# Mutating a minibinder against a Paracoccaceae protein

The starting design was a helical minibinder of 85 residues, with no reliably predicted placement on its target, a carboxypeptidase regulatory-like domain-containing protein from Paracoccaceae.

Target sequence (possibly one domain of the protein): MSDPFKHHSSGLESPALGALAVTPSDSTDLATAIRAVTLGGGGTLSFVGVDGATYTTGDLPAGTYALRAIRIRATGTTATDITGWV

Starting design: SREAAEVVMIGLMTIYVKYHKKMSESDKKAIMKMARILNAYIEAPEEPSPEEMLADVKEAADEITNPKARADVEAEIALLEAMLQ

Backbone model:
């Protein structure tokens, strides 16, 4: 019953998880609200939550953090190489 | 366990960003596929077979050609195996 073949034709599937390259901006929202963020270079992160409020973290090491945001602000963000997950 | 899958998915997200400028599109797709398998396992209403999830994750990992990314991914798979015991 089980089929060991990989699903090579499944390239037509809609992905459940996506990566969004983030350029921090004080004026422009992310194309899609994110549910997590990865910092390639550590630092502070300033973001607008889905509630519309602005939050700023302390200095975070490089790594992945669960948070929901509609904008990553340039002011207050020193982290670099930022990827949002949708 | 769902906790094991979550820990490893977060590790894969970090690996994705660490190497994304140095990886081929195919390598990026392979890591994304692994992350999606883990995410589906985490979100399933009933906990699925961890053995099937692990096999699918390993199959996707075999497609990675960047040697540094592959080594980090193999470490995450080893962690997944240890946590599933």
């Amino acid at each position: 019953m089980s089929d060991p073949f990989k699903h090579h034709s499944s390239g037509l599937e809609s992905p459940a998880l996506g990566a969004l390259a983030v350029t921090p901006s004080d004026s422009t929202d992310l194309a899609t609200a994110i549910r997590a963020v990865t910092l390639g270079g550590g630092g502070t992160l300033s973001f607008v939550g889905v509630d519309g409020a602005t939050y700023t973290t302390g200095d975070l090491p490089a790594g992945t953090y669960a948070l929901r945001a509609i904008r990553i602000r340039a002011t207050g963000t020193t982290a670099t190489d930022i990827t949002g997950w949708v | 366990s769902r906790e094991a899958a979550e820990v490893v998915m977060i590790g894969l997200m970090t690996i994705y960003v660490k190497y994304h400028k140095k990886m081929s599109e195919s390598d990026k797709k392979a890591i994304m596929k692994m992350a999606r398998i883990l995410n589906a396992y985490i979100e399933a209403p009933e906990e699925p077979s961890p053995e099937e999830m692990l096999a699918d994750v390993k199959e996707a990992a075999d497609e990675i050609t960047n040697p540094k990314a592959r080594a980090d991914v193999e470490a995450e798979i080893a962690l997944l195996e240890a946590m599933l015991q």

All structures, and all judgments of better or worse binding, were computed rather than measured. Each round mutated the template, meaning the best binder so far.

## Round 1: V17R

V17R, in the binder's first helix, ranked worse than the starting design. A small hydrophobic side chain became long and positively charged, but neither version had a reliable pose from which to read a cause.

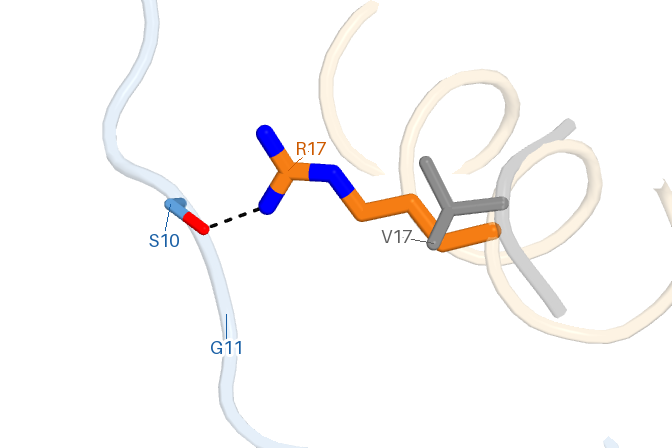
V17R near target S10 and G11, with the old side chain overlaid in gray, the new one in orange and target residues in blue. Each close-up shows one of several predicted models, with close polar atoms joined by dashes; the text counts only contacts that most of the models share.

## Round 2: Y16W and E59D

Together, Y16W and E59D gave a predicted loss. One enlarged an aromatic ring in helix 1 and the other shortened an acid in helix 3. Placement stayed uncertain, and neither mutation could be blamed individually.

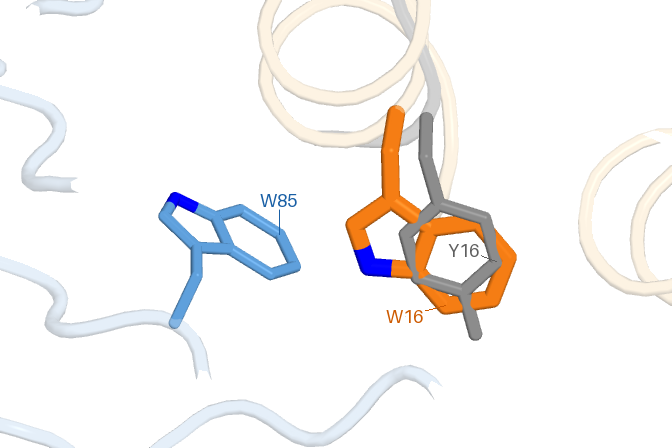
Y16W near target W85, with the old binder laid onto the new pose.

## Round 3: N39R

With N39R in helix 2, the design ranked worse. Exchanging a short, neutral amide for a long, basic side chain produced no dependable interface.

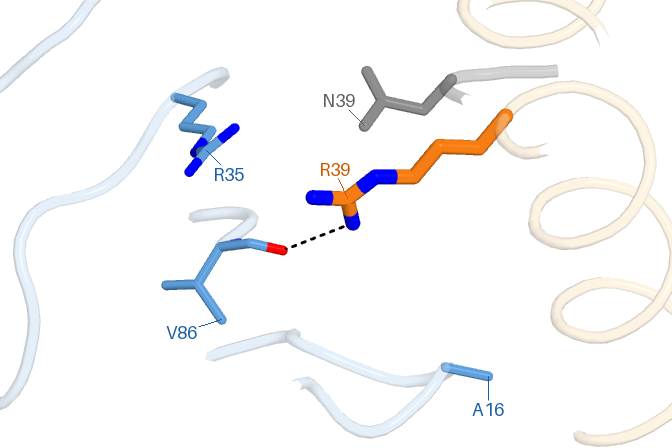
N39R with target A16, R35 and V86.

## Round 4: T14F

A predicted loss followed T14F. This helix 1 position gave up a hydroxyl able to form hydrogen bonds and took on a bulky ring, though no trustworthy contacts showed which mattered.

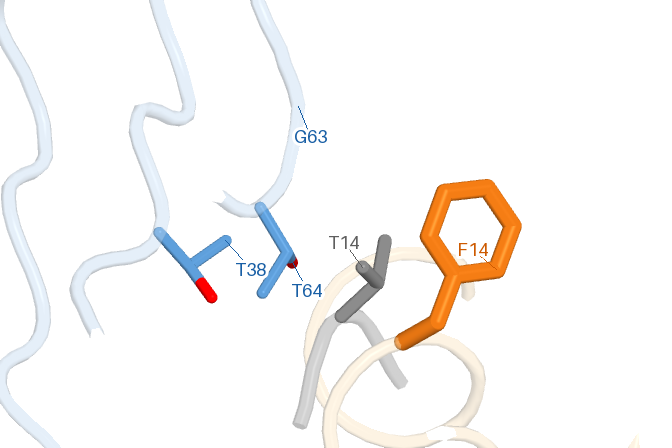
T14F with target T38, G63 and T64.

## Round 5: T14Y and E43S

The pair T14Y and E43S ranked worse. Tyrosine kept a hydroxyl at position 14 but held it much farther from the backbone, while serine removed a negative charge from helix 2. The pose remained unresolved, and the two effects could not be separated.

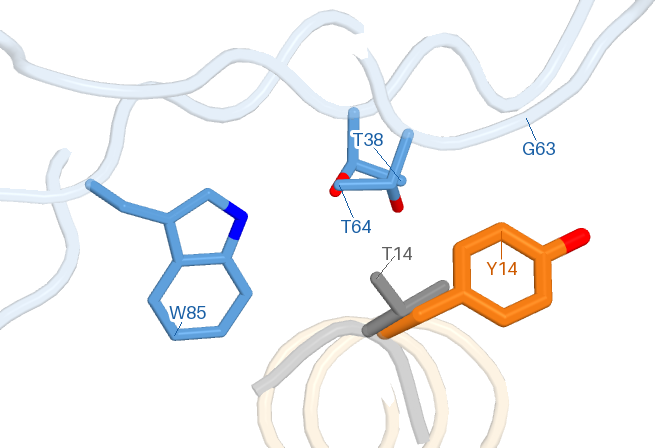
Overlay of T14Y near target T38, G63, T64 and W85.

## Round 6: R36D

Reversing a charge in helix 2 with R36D brought a predicted loss. Aspartate is also shorter than arginine and less favorable within a helix, but there were no reliable contacts to point to a reason.

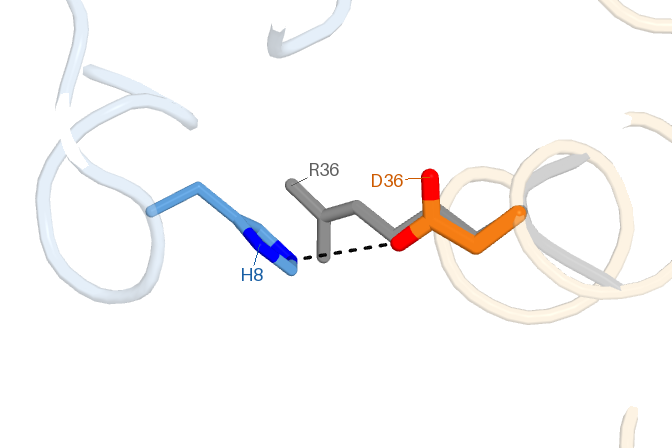
Overlay of R36D near target H8.

## Round 7: T14S

T14S ranked worse than the template. Serine retained the hydroxyl and dropped only a methyl group. Since the larger replacements had also lost, threonine's particular shape may have mattered, although the binder's placement was still unclear.

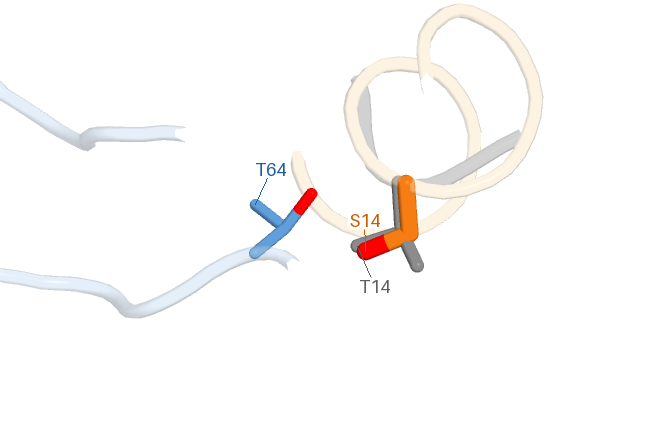
Overlay of T14S near target T64.

## Round 8: V17L

The conservative mutation V17L was a predicted loss. Leucine kept this helix 1 position hydrophobic and extended its reach, without settling the binder on the target.

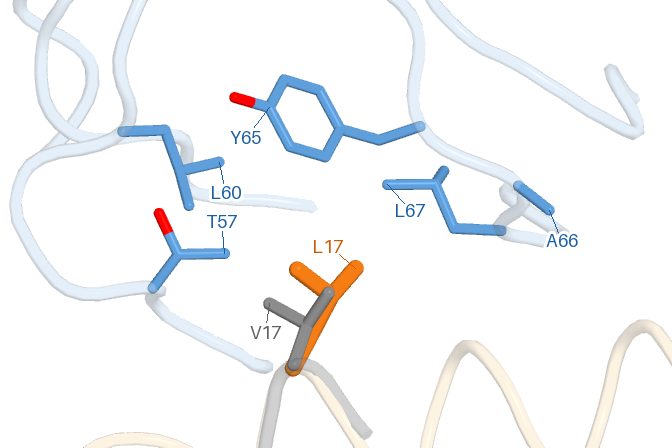
Overlay of V17L near target T57, L60, Y65, A66 and L67.

## Round 9: M32A

Trimming a helix 2 side chain with M32A ranked worse. Alanine suits helices but offers much less packing surface than methionine, a possible cost that the uncertain poses could not confirm.

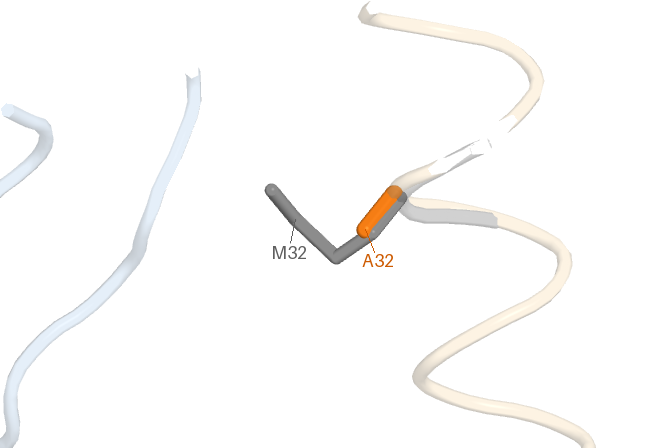
Overlay of M32A, with no target residue close enough to draw.

## Round 10: V17F

V17F led to a predicted loss, again without a dependable pose. Charged, aliphatic and aromatic replacements had now all fallen below valine. Each was larger, which suggested limited room at this position.

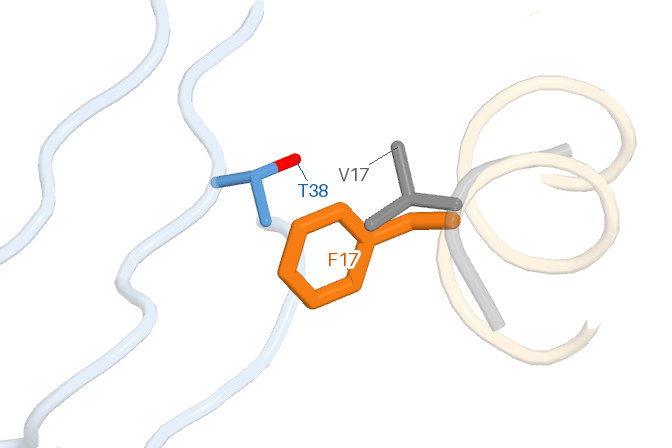
Overlay of V17F near target T38.

## Round 11: V17F and R36Q

Combining V17F with R36Q ranked worse, so the starting design remained the template. Replacing the helix 2 arginine with a neutral amide neither rescued the phenylalanine variant nor established a clear interface.

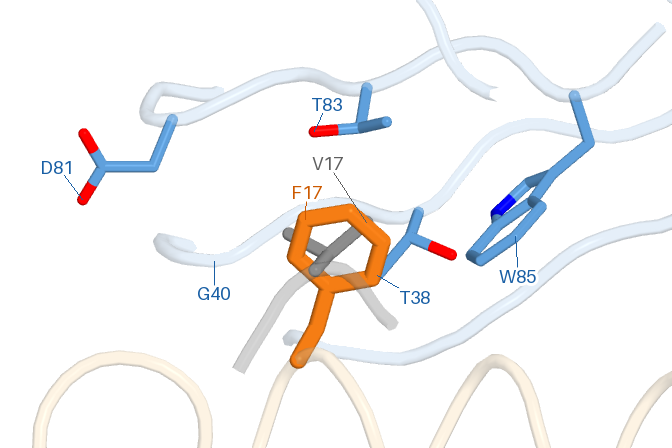
V17F with target T38, G40, D81, T83 and W85.

## Round 12: N39D

N39D produced a large predicted gain and became the template. The binder now had a well-defined pose, in which D39 on helix 2 formed a salt bridge with target R35 and rested against target L17.

Aspartate is nearly the same size and shape as asparagine, so the main change was a negative charge. Pairing that charge with the arginine on a target strand probably helped fix the binder in place. The same reading fitted the loss with N39R, which would have offered that arginine a like charge.

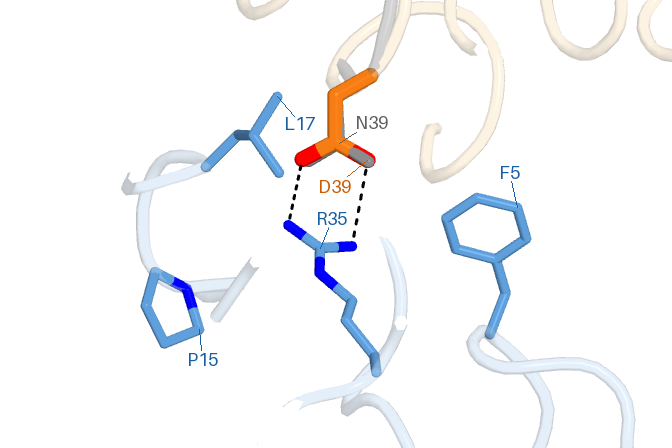
Overlay of N39D near target F5, P15, L17 and R35.

## Round 13: D39E

D39E ranked far worse than the new template. Where aspartate had paired with target R35 and lain against L17, glutamate left the binder with no reliable placement. The charge was unchanged and the side chain only one methylene longer, so the site appeared to depend on reach and geometry as well as charge.

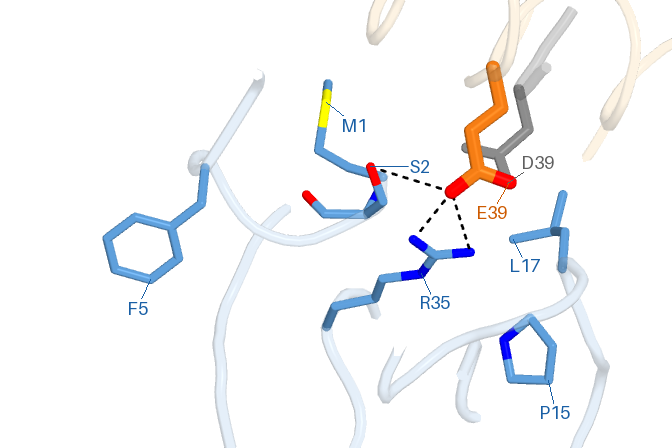
D39E with target residues including P15, L17 and R35.

## Round 14: K21N

A predicted loss came with K21N in helix 1. The lysine had only grazed target D81, and the shorter asparagine made no consistent contact. Opposite charges can attract without a close salt bridge, which may explain why so peripheral a lysine was useful. K21 was retained.

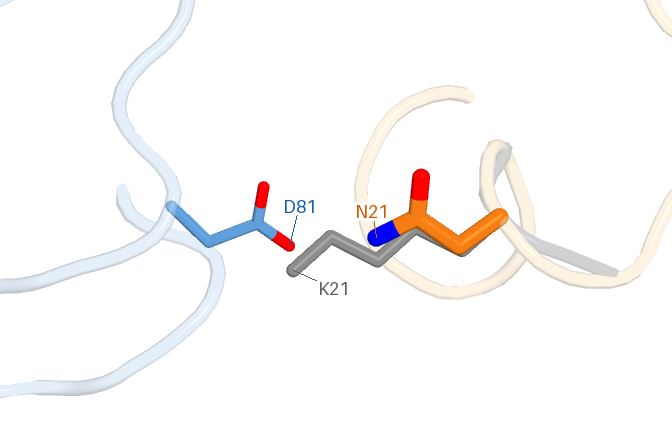
K21N with target D81.

## Round 15: A35L

A35L ranked better and was carried forward alongside N39D. Alanine, one turn from D39 on helix 2, had scarcely reached target L17, whereas leucine packed against both L17 and W85. The larger hydrophobic side chain probably filled space beside these nonpolar residues and shielded more of their surface from water.

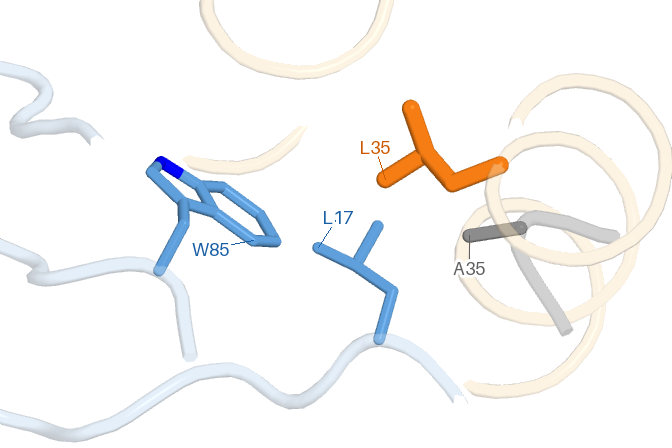
A35L with target L17 and W85.

## Round 16: I10F and P45D

Making I10F and P45D together gave a predicted gain, and both entered the template. In helix 1, I10 had packed against target T64 alone. F10 extended that packing along the strand to Y65 and A66, and its backbone formed a hydrogen bond to T64. Elsewhere, binder M9 lost its contact with target L17.

Position 45, in a binder loop, had no lasting contact with the target as either proline or aspartate. The broad phenylalanine ring offered a plausible explanation, but neither mutation was tried alone, so the gain belonged to the pair.

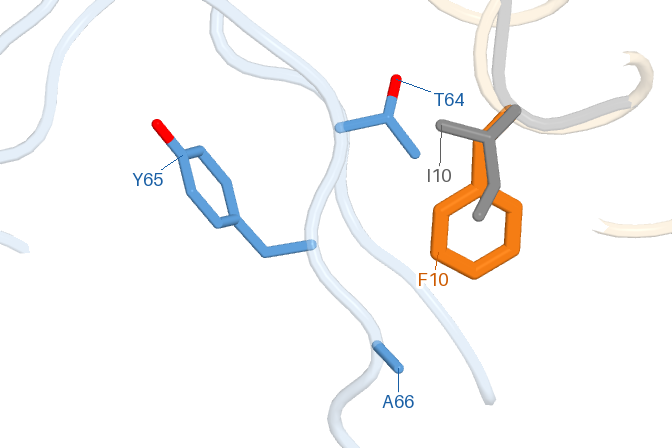
I10F with target T64, Y65 and A66.

## Round 17: M13V

With M13V, the design ranked far worse and could no longer be placed reliably. From helix 1, methionine had touched target L17, T64 and W85, linking the surfaces used by binder F10 and L35. Valine is also hydrophobic, but its short, branched side chain probably could not span them.

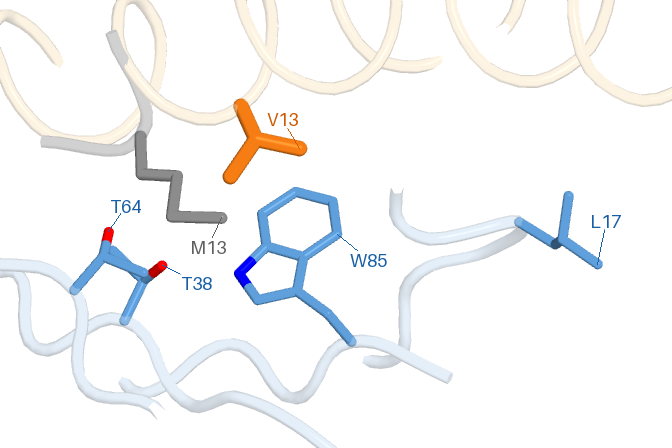
M13V with target L17, T38, T64 and W85.

## Round 18: L35K

L35K caused a large predicted loss. Leucine's packing against target L17 and W85 gave way to an uncertain pose. Lysine had ample length, but burying its charge against nonpolar groups would be costly. Taken with A35L, this suggested a need for both bulk and hydrophobic character.

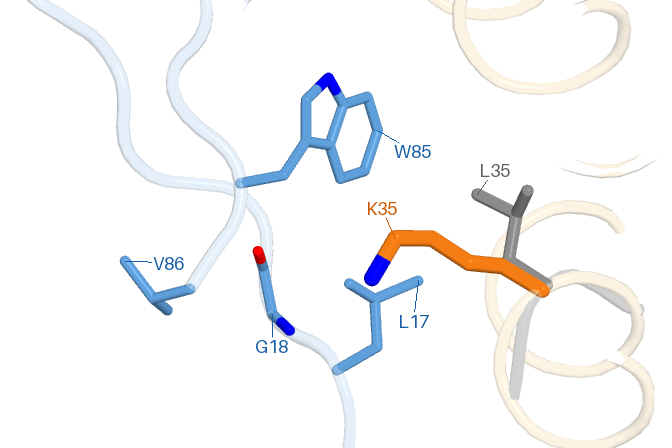
L35K laid onto the earlier pose, near target L17, G18, W85 and V86.

## Round 19: R36P and D39G

The double mutation R36P and D39G ranked far worse, and the defined pose disappeared. Binder R36 had lain against target A16 and hydrogen-bonded to the backbone of L17, while D39 had contacted L17 and paired with R35. Both side chains were replaced by residues that tend to destabilize helices. Lost contacts, a disrupted helix 2 or both could have been responsible, and neither mutation was isolated.

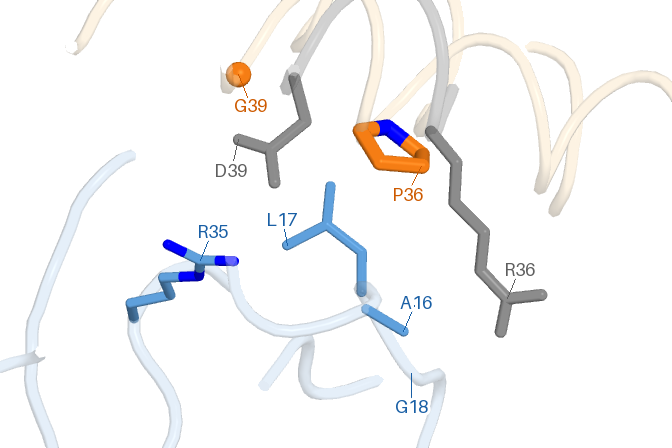
R36P and D39G with target A16, L17, G18 and R35.

## The final design

The best design was the template from round 16. It carried I10F, A35L, N39D and P45D, ranked far better than the start and had a confidently predicted interface.

Final sequence: SREAAEVVMFGLMTIYVKYHKKMSESDKKAIMKMLRILDAYIEADEEPSPEEMLADVKEAADEITNPKARADVEAEIALLEAMLQ

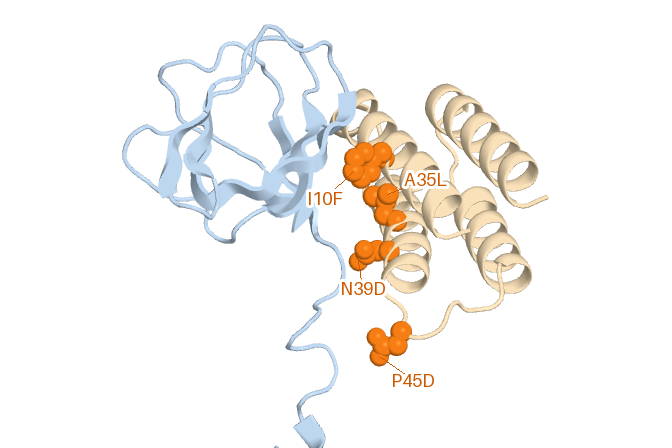
The final complex, with the target in pale blue, the binder in pale orange and side chains that differ from the start as orange spheres.

## What this target wants from a binder

The predictions favored a short acid at binder position 39, facing target R35. Aspartate gave the clearest gain, while a neutral amide, a longer acid and a base all fared worse.

They also favored hydrophobic cover for target L17 and W85, supplied by helices 1 and 2. The long, flexible M13 and the bulky L35 touched both, while binder Y16 met W85 and M32 met G18 and W85. Binder F10, introduced together with D45, laid an aromatic ring along target T64 to A66.

Compact side chains were preferred at binder T14, which hydrogen-bonded with target T64, and V17, which packed against target T38 and T83. Further hydrogen bonds ran from binder H20 to target D81 and from binder R36 to the backbone of target L17. Lysine was preferred to asparagine at position 21.

The predictions argued against enlarging binder positions 14 or 17, trimming 13, 14 or 32, placing lysine at 35, reversing the charge at 36, or putting proline and glycine together into the contact face of helix 2. Even conservative swaps such as D39E, T14S and V17L were predicted losses, so side-chain length and shape appeared to matter alongside chemical class.